The target was a bacterial ferredoxin, one of a family of small iron-sulfur proteins that carry electrons. The site lay across helical segments and their neighboring loops, a surface mixing hydrophobic and polar side chains. Everything said here about structures and binding comes from computational prediction, not from measurement.

Target sequence: MTSKISKIHVDRDLCIGAAPCVTVAPGVFQLDDENKAIVVDATGADDDTILLAAQSCPVQAIVLFDEQGNQIYPEV

The binder was a nanobody (VHH), numbered sequentially along its chain, and it began as: QVQLQESGGGLVQPGGSLRLSCAASGSSYIPNVMGWYRQAPGKQRELVAAINSNGLTVYADSVKGRFTISRDNAKNTVYLQMNSLKPEDTAVYYCTAVVHELGGEYWGQGTQVTVSS

Backbone model:
Amino acid sequence: MTSKISKIHVDRDLCIGAAPCVTVAPGVFQLDDENKAIVVDATGADDDTILLAAQSCPVQAIVLFDEQGNQIYPEV
Amino acid sequence: QVQLQESGGGLVQPGGSLRLSCAASGSSYIPNVMGWYRQAPGKQRELVAAINSNGLTVYADSVKGRFTISRDNAKNTVYLQMNSLKPEDTAVYYCTAVVHELGGEYWGQGTQVTVSS
């Protein structure tokens, strides 16, 4: 990861309730009442941990952006 | 599609060491993330460690400084070096792999690690 993560977006339509992002970064992600990942604190882990949590989602439902709004992950 | 085979579990005394291995087969894709989870009787499954294809790692707080995860991408194999083992490390350890090209998360059958005097 060469850019600082500023914003985290979870695509609820893609999210299948697989919890590896929560288990990898529980300070950042939690499951809501519908078993979908939500962001509870975008600063709840360092950037490397957030990236690994996002990569742990097999369907790539988590999108990461830098301070300028550029998409860092998934890579375009 | 992807099959994971763990090895290296067993019985060890407190303070001892074990090295777990897990090879992924059945696909030509290099897993984006490989990792280890564990589940003790009567407890929920918990993350132990994970590693991406570039070598970036995360560890559970309970194992930091004692366990080291590594991988060999050419062999699609992940390892867990477990040092300074404690009775609380007793669990079934499961290997996992995430392959984005297949949209899947895959699990091994698990290997028992028992730390007991």
């Amino acid at each position: 990861m060469t850019s600082k993560i500023s914003k985290i977006h979870v695509d609820r339509d893609l999210c299948i309730g697989a919890a590896p992002c929560v288990t990898v970064a529980p300070g950042v992600f939690q499951l809501d009442d519908e078993n979908k990942a939500i962001v509870v604190d975008a600063t709840g882990a360092d950037d490397d941990t957030i990236l690994l949590a996002a990569q742990s989602c097999p369907v790539q439902a988590i999108v990461l952006f830098d301070e300028q709004g550029n998409q860092i992950y998934p890579e375009v | 599609q992807v099959q994971l085979q763990e090895s290296g579990g067993g019985l060890v005394q407190p303070g001892g060491s074990l090295r777990l291995s897990c090879a992924a087969s059945g696909s030509s894709y290099i897993p984006n993330v490989m990792g280890w989870y564990r589940q003790a009787p009567g407890k929920q499954r918990e993350l132990v460690a994970a590693i991406n294809s570039n070598g970036l790692t995360v560890y559970a707080d309970s194992v930091k400084g004692r366990f080291t995860i590594s991988r060999d991408n050419a062999k699609n194999t992940v390892y867990l070096q477990m040092n300074s083992l404690k009775p609380e490390d007793t669990a079934v350890y499961y290997c996992t792999a995430v392959v984005h090209e297949l949209g899947g998360e895959y699990w091994g059958q698990g290997t028992q690690v028992t730390v007991s005097s």

In the starting model, the binder's Val33 in CDR1 and Asn52, Leu56 and Val58 in CDR2 gathered around the target helix bearing Asp48, Leu52 and Gln55. Framework residues Tyr37 and Leu47 rested on the target's Thr23, while Val98 and His100 in CDR3 met the target around Pro58. This design served as the current lead, and each candidate was built from and compared with the lead of the moment.

The first candidate combined V33Q and L56R. Val33 had packed against the target's Leu52 and Gln55, and Leu56 against its Asp48. Predicted affinity was far lower, and no reliable pose emerged. Arginine beside an aspartate might suggest a salt bridge, but both changes replaced hydrophobic packing groups with long polar ones, which may have fitted poorly.

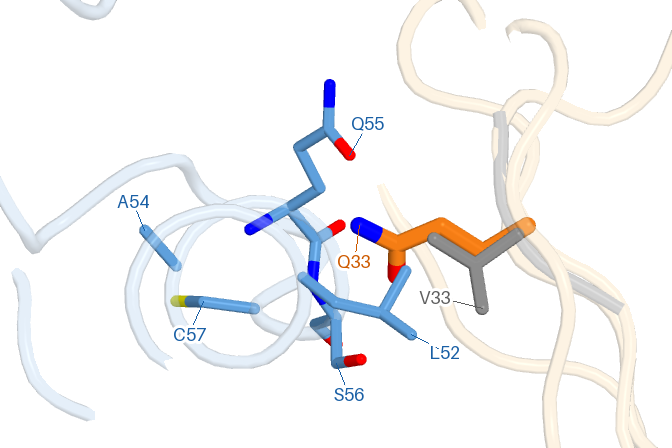
V33Q laid onto the earlier pose near the target's Leu52 and Gln55, with the old side chain gray, the new one orange and target residues blue. The close-ups each come from a single predicted structure, whose polar contacts are dashed; the discussion ignores those that don't recur across predictions.

Next came I51T in CDR2 and G104T in CDR3. Ile51 had only grazed the target's Leu52, and Gly104 its Pro58. The candidate ranked about level with the current lead and was set aside. Both threonines stayed just as marginal, so the interface probably had little to gain or lose.

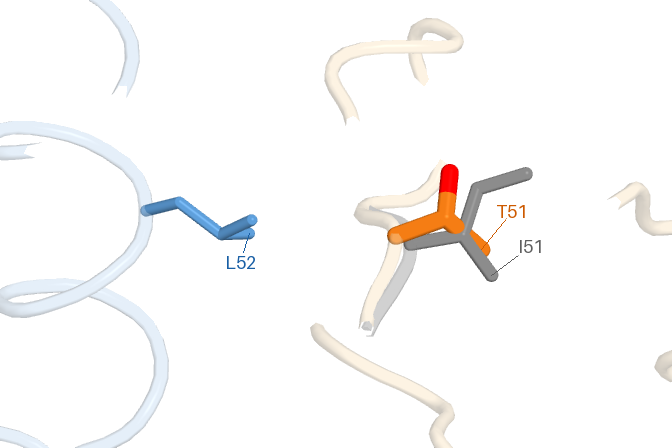
I51T beside the target's Leu52.

N52Y was paired with G104I. Asn52 had packed on the target's Leu52 and hydrogen-bonded to its Gln55, whereas Gly104 lay at the fringe of its Pro58. The pair was predicted to destabilize the complex severely, and the binder could not be placed with confidence. A tyrosine ring may have been too large for the asparagine's space, although the isoleucine could also have contributed.

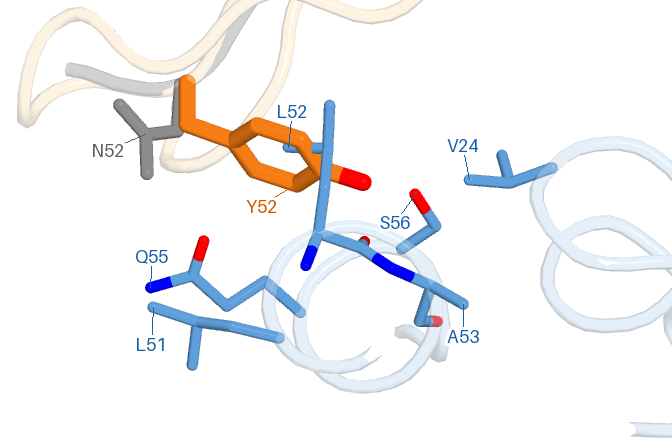
N52Y overlaid on the earlier pose, near the target's Leu52 and Gln55.

Another candidate carried V33H, I51Y and H100T. Val33 had rested on the target's Leu52 and Gln55, and Ile51 had brushed Leu52. His100 had hydrogen-bonded to the target backbone at Gln55 and Cys57 while packing on Gln55, Pro58 and Gln60. This design ranked far lower and had no dependable pose. Threonine is probably too short to reproduce the histidine's bonds, and the new rings may have added crowding.

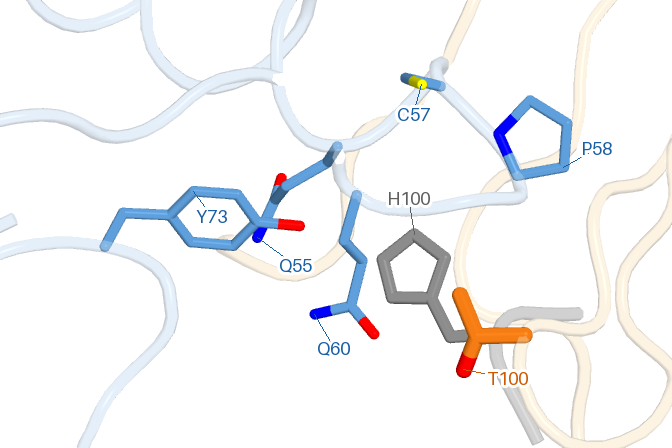
H100T set onto the earlier pose among the target's Gln55, Cys57, Pro58 and Gln60.

A50V in CDR2 was tried with G104E. Ala50 had scarcely reached the target's Leu52, and Gly104 scarcely its Pro58. The candidate was predicted to bind better and became the current lead, carrying both changes forward. Val50 now packed on the target's Val24 and Leu52, while Glu104 remained peripheral. Valine's extra methyl groups plausibly filled a hydrophobic gap, though that change was not tested alone.

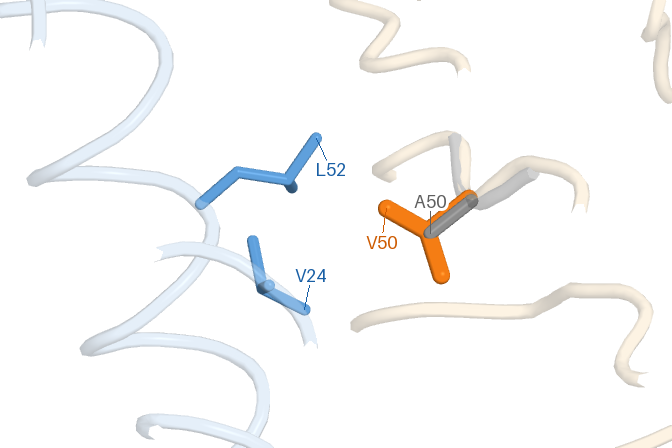
A50V with the target's Val24 and Leu52.

N52M, G103Y and E104L followed. Asn52 had supplied packing on the target's Leu52 and a hydrogen bond to its Gln55. Gly103 had lightly touched the target's Pro58 and Val59, and Glu104 its Pro58. Together the changes were predicted to diminish binding sharply, leaving no trustworthy pose. Methionine is a poor substitute for an amide in hydrogen bonding, and the bulkier CDR3 residues may have disturbed their loop.

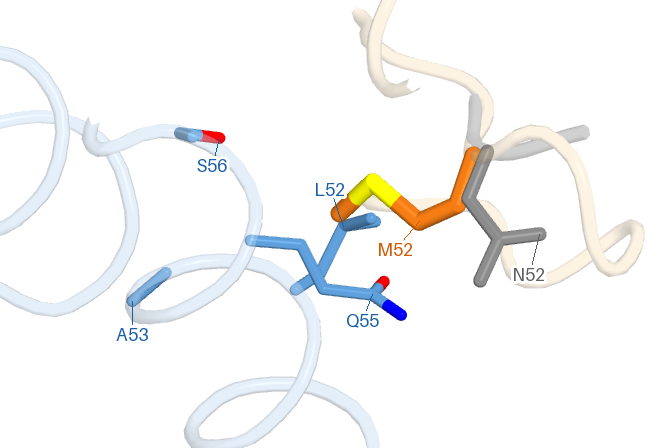
N52M superimposed on the earlier pose, near the target's Leu52 and Gln55.

The next candidate introduced V98T, G103R and E105W, all in CDR3. Val98 had packed on the target's Ser56 and Pro58. Gly103 had made only glancing contact with the target's Pro58 and Val59, and Glu105 with its Pro20 and Pro58. Predicted affinity was higher, and all three changes entered the current lead.

Thr98 kept valine's packing and added a hydrogen bond to the backbone of the target's Ser56, a residue that the binder's Val33 now touched too. Arg103 packed on the target's Val59, and Trp105 on its Pro20. Each contact made chemical sense: threonine offers a hydroxyl in a valine-like shape, arginine has a long aliphatic stem, and aromatic rings sit well against proline. Their separate contributions could not be told apart.

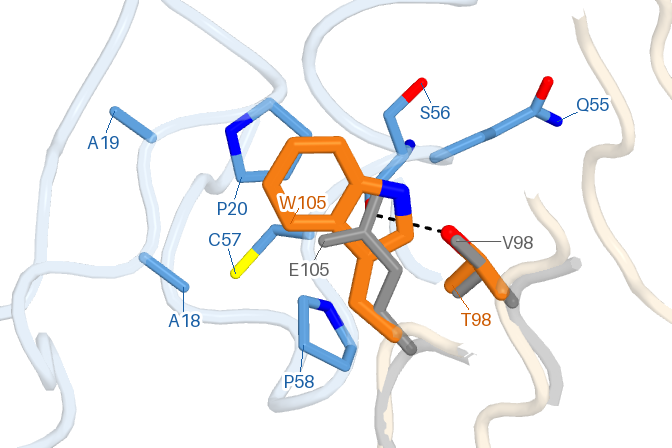
V98T and E105W with the target's Pro20, Ser56 and Pro58.

N54D and L56I were made in CDR2. Asn54 had lacked a lasting target contact, and Leu56 had packed on the target's Asp48. Predicted affinity was essentially unchanged, so the current lead stayed. Asp54 also remained clear of the target, and Ile56 kept the contact with Asp48, as might be expected of a leucine isomer.

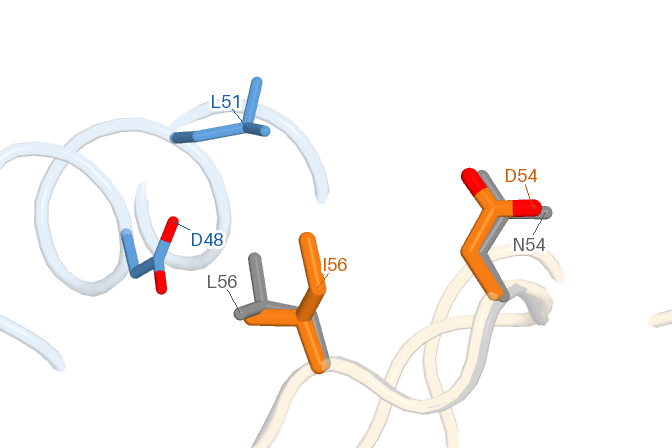
L56I and N54D with the target's Asp48 and Leu51.

N54D then appeared alongside P31L in CDR1. Neither Pro31 nor Asn54 had touched the target consistently. This candidate ranked higher and became the current lead, with both changes retained. The new residues made no steady target contact either, so the contacts did not explain the gain. An indirect effect on loop shape was one possibility.

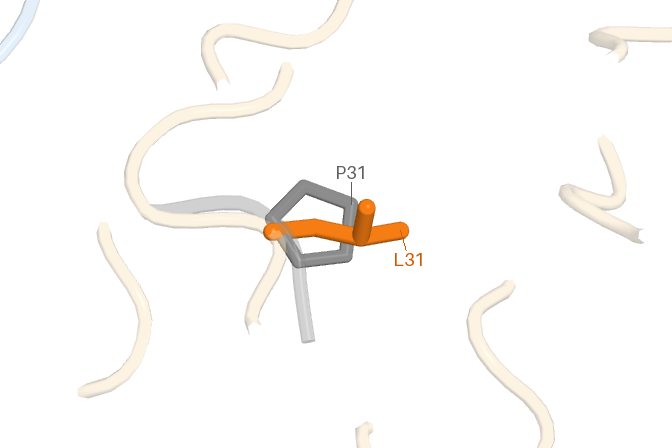
P31L, with no target residue close enough to be drawn.

V99L and R103P came next in CDR3. Val99 had skimmed the target's Pro58, and Arg103 had packed on its Val59. The design was predicted to bind far worse, and its placement was uncertain. Proline restricts the backbone and lacks arginine's reach, so it may have distorted the loop, but the leucine's role was unresolved.

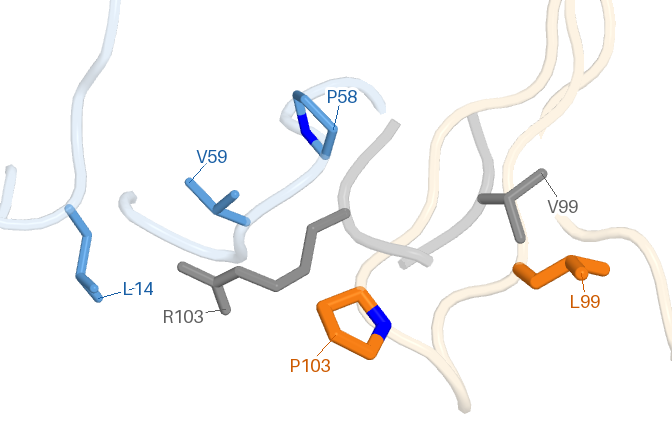
R103P and V99L near the target's Leu14, Pro58 and Val59.

R103Y was combined with W105L. In the current lead, Arg103 lay on the target's Val59, and Trp105 covered its Ala18 as well as Pro20. The candidate ranked lower. Tyr103 still packed on Val59, and the binder's Leu47 picked up the target's Val24, but Leu105 kept only Pro20. The smaller side chain probably covered this patch less well, and losing arginine may also have mattered.

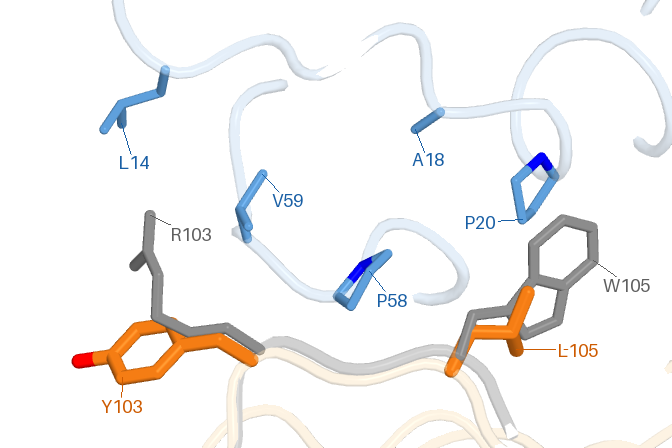
W105L and R103Y with the target's Ala18, Pro20 and Val59.

Another candidate joined N52T and E104S. Asn52 had engaged the target's Leu52 and Gln55, while Glu104 sat at the edge of its Pro58. Predicted affinity was much lower. Thr52 still packed on Leu52 but made no hydrogen bond to Gln55, and Ser104 stayed marginal. The binder's Val33 lost the target's Leu52 and its Val50 lost the target's Val24, although its Leu56 gained the target's Leu51. The missing bond may have let the surrounding packing slip.

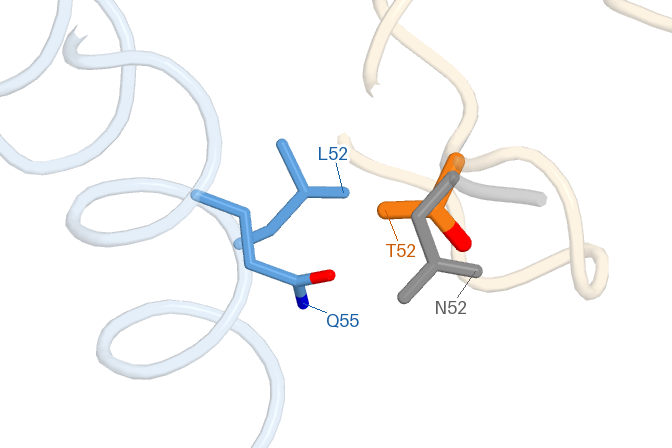
N52T with the target's Leu52 and Gln55.

L56N, R103Y and E104N were tested together. Leu56 by now packed on the target's Leu52 as well as Asp48, Arg103 rested on its Val59, and Glu104 grazed its Pro58. The set was predicted to destabilize the complex greatly and yielded no convincing pose. Tyr103 had already been compatible with a defined pose, which cast suspicion on the asparagines, particularly the one replacing a hydrophobic contact at 56.

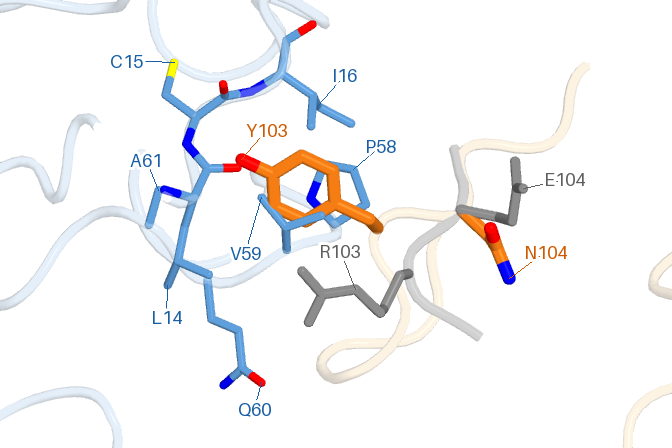
R103Y and E104N placed on the earlier pose, near the target's Pro58 and Val59.

T98N and W105F altered CDR3. Thr98 had bonded to the backbone of the target's Ser56 and packed on Ser56 and Pro58, while Trp105 lay on its Ala18 and Pro20. This candidate ranked far lower. Asn98 kept those contacts and also bonded to the target's Gln55 backbone, and Phe105 traded Ala18 for Pro58. However, the binder's His100 lost its bond to the target's Cys57 backbone, and its Val33 lost the target's Ser56. The added hydrogen bond apparently did not offset these losses.

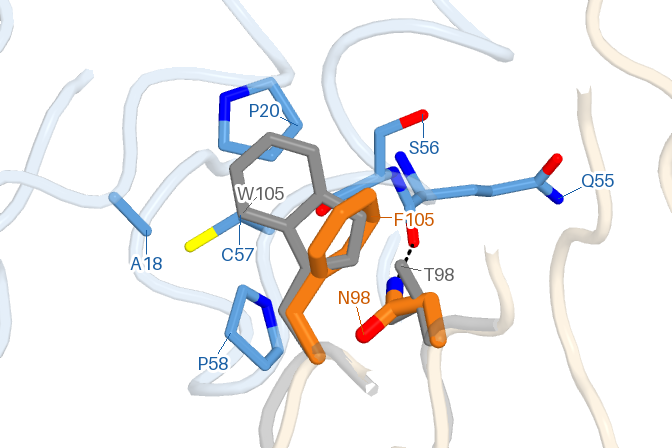
T98N and W105F with the target's Ala18, Pro20, Gln55, Ser56 and Pro58.

N52D was paired with the reversion T98V. Asn52 had hydrogen-bonded to the target's Gln55 and packed on its Leu52, and Thr98 had bonded to its Ser56 backbone. The pair was predicted to diminish binding. Asp52 preserved asparagine's contacts and added packing on Gln55, and the binder's Leu56 reached the target's Leu51. Val98 packed as before but lacked the hydrogen bond, and the binder's Val33 no longer met the target's Ser56. This suggested that the threonine hydroxyl was useful, though the new charge at 52 may have cost something too.

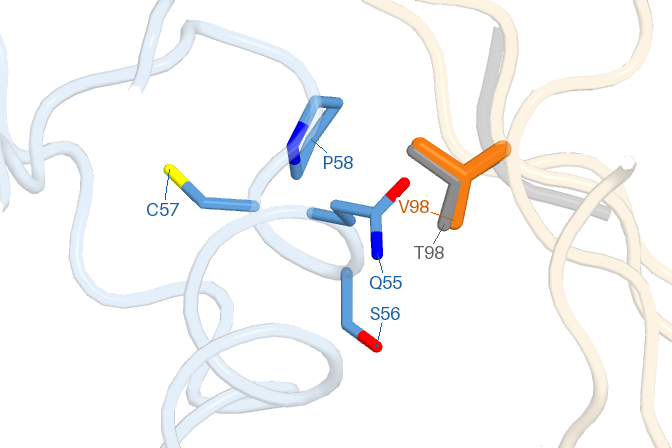
T98V with the target's Ser56 and Pro58.

Next were T98Y and R103L. Thr98 had sat against the target's Ser56 and Pro58, bonded to the former's backbone, and Arg103 against its Val59. The candidate was predicted to bind much worse, with no pose that could be trusted. Tyrosine probably overfilled a space suited to threonine or valine, while leucine's effect could not be separated.

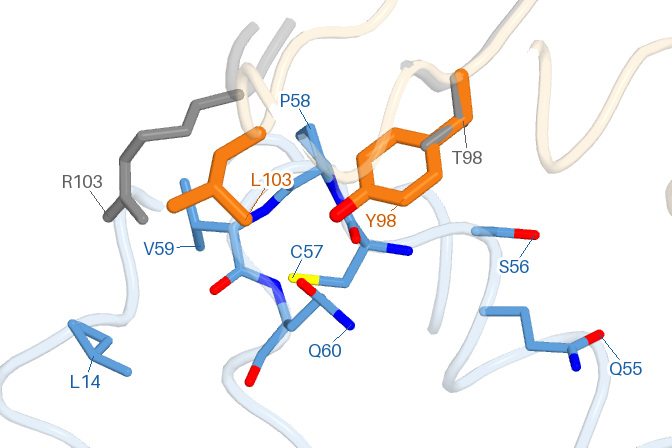
T98Y and R103L overlaid on the earlier pose, near the target's Ser56, Pro58 and Val59.

N52Q, V99I and R103Y formed another candidate. Asn52 had contacted the target's Leu52 and Gln55, Val99 had brushed its Pro58, and Arg103 had packed on its Val59. Predicted affinity fell steeply, and the binder found no well-defined position. Glutamine retains the amide but holds it one carbon farther out, which may have spoiled the bond to Gln55. The CDR3 changes could have shared responsibility.

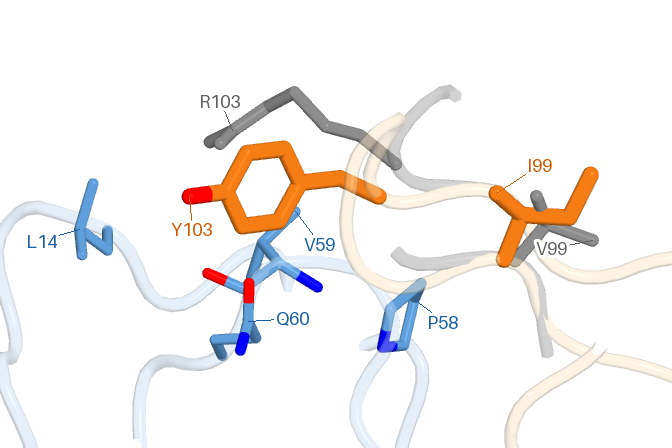
R103Y and V99I set onto the earlier pose, near the target's Pro58 and Val59.

N52Y returned with T57W and R103I. Asn52 had packed on the target's Leu52 and bonded to its Gln55, Thr57 had just reached Leu52, and Arg103 had lain on the target's Val59. The design ranked far lower, again without a reliable pose. Large rings in CDR2 may have crowded the target helix, in keeping with the earlier tyrosine at 52.

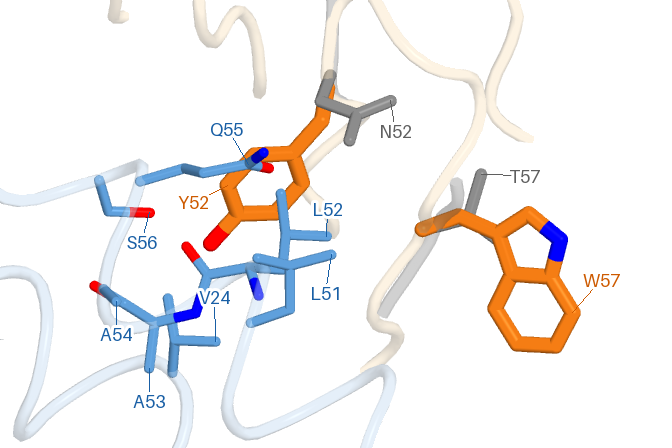
N52Y and T57W superimposed on the earlier pose, near the target's Leu52 and Gln55.

L56F, V58L and H100R were also combined. Leu56 had packed on the target's Asp48 and Leu52, and Val58 on its Val24, Thr49 and Leu52. His100 had bonded to the target's Gln55 and Cys57 backbone and packed on Gln55, Pro58 and Gln60. These changes were predicted to diminish binding greatly.

Phe56 kept leucine's contacts and the binder's Leu47 gained the target's Val24, but Leu58 retained only Thr49. Arg100 still touched Gln60 and formed a hydrogen bond to the target's Tyr73 and a salt bridge with its Glu75, while giving up the backbone bonds. The new polar contacts probably could not make up for the lost bonds and hydrophobic packing.

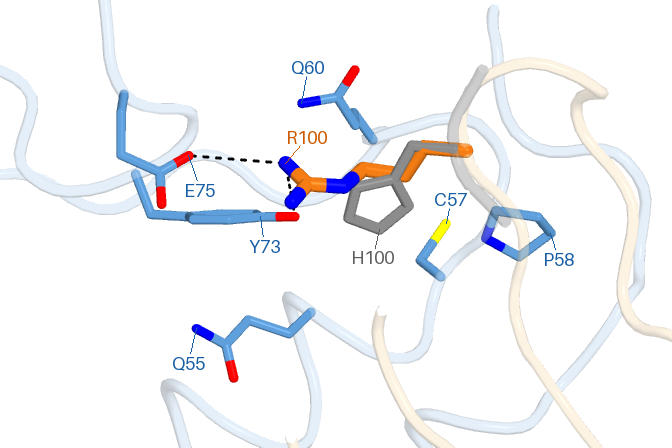
H100R with the target's Gln55, Cys57, Gln60, Tyr73 and Glu75.

The best design overall carried P31L, A50V, N54D, V98T, G103R, G104E and E105W. It ranked far higher than the starting nanobody, and its interface was predicted with moderate confidence.

Final sequence: QVQLQESGGGLVQPGGSLRLSCAASGSSYILNVMGWYRQAPGKQRELVAVINSDGLTVYADSVKGRFTISRDNAKNTVYLQMNSLKPEDTAVYYCTATVHELREWYWGQGTQVTVSS

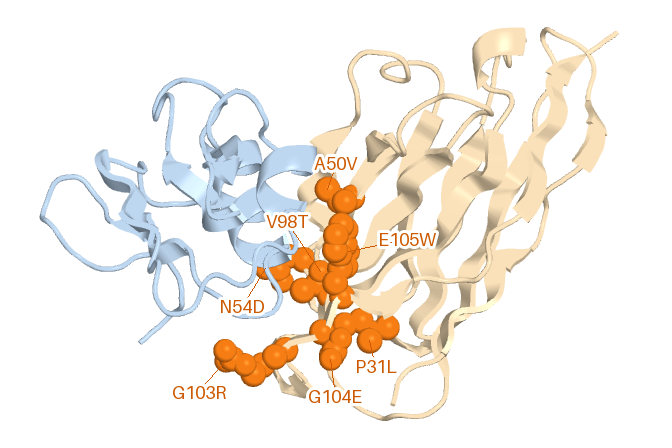
The whole final complex, with the target pale blue, the binder pale orange and side chains that differ from the start as orange spheres.

For this target, the predictions favored compact hydrophobic side chains around its Val24 and Leu52. The binder's Val33, Val50 and Val58 supplied them, with Leu56 alongside, where isoleucine also seemed acceptable. Framework residues Tyr37 and Leu47 packed on the target's Thr23, and Tyr37 also hydrogen-bonded to it.

The target's stretch from Gln55 to Cys57 appeared to need precisely sized polar partners: Asn52 for Gln55, Thr98 for the Ser56 backbone, and His100 for the Gln55 and Cys57 backbone. At the edge of the site, the predictions favored larger residues, with the binder's Arg103 on the target's Val59 and its Trp105 across the target's Ala18 and Pro20. Leu31, Asp54 and Glu104 were retained without a clear role in contact.

The predictions argued against replacing the binder's Asn52 or His100, placing polar residues at 33 or 56, enlarging 58 or 98, shrinking Trp105, or putting proline at 103. Because changes always came in groups, these remained inferences about individual positions. Across the candidates, the predictions favored adding contacts that left the existing packing and backbone hydrogen bonds intact.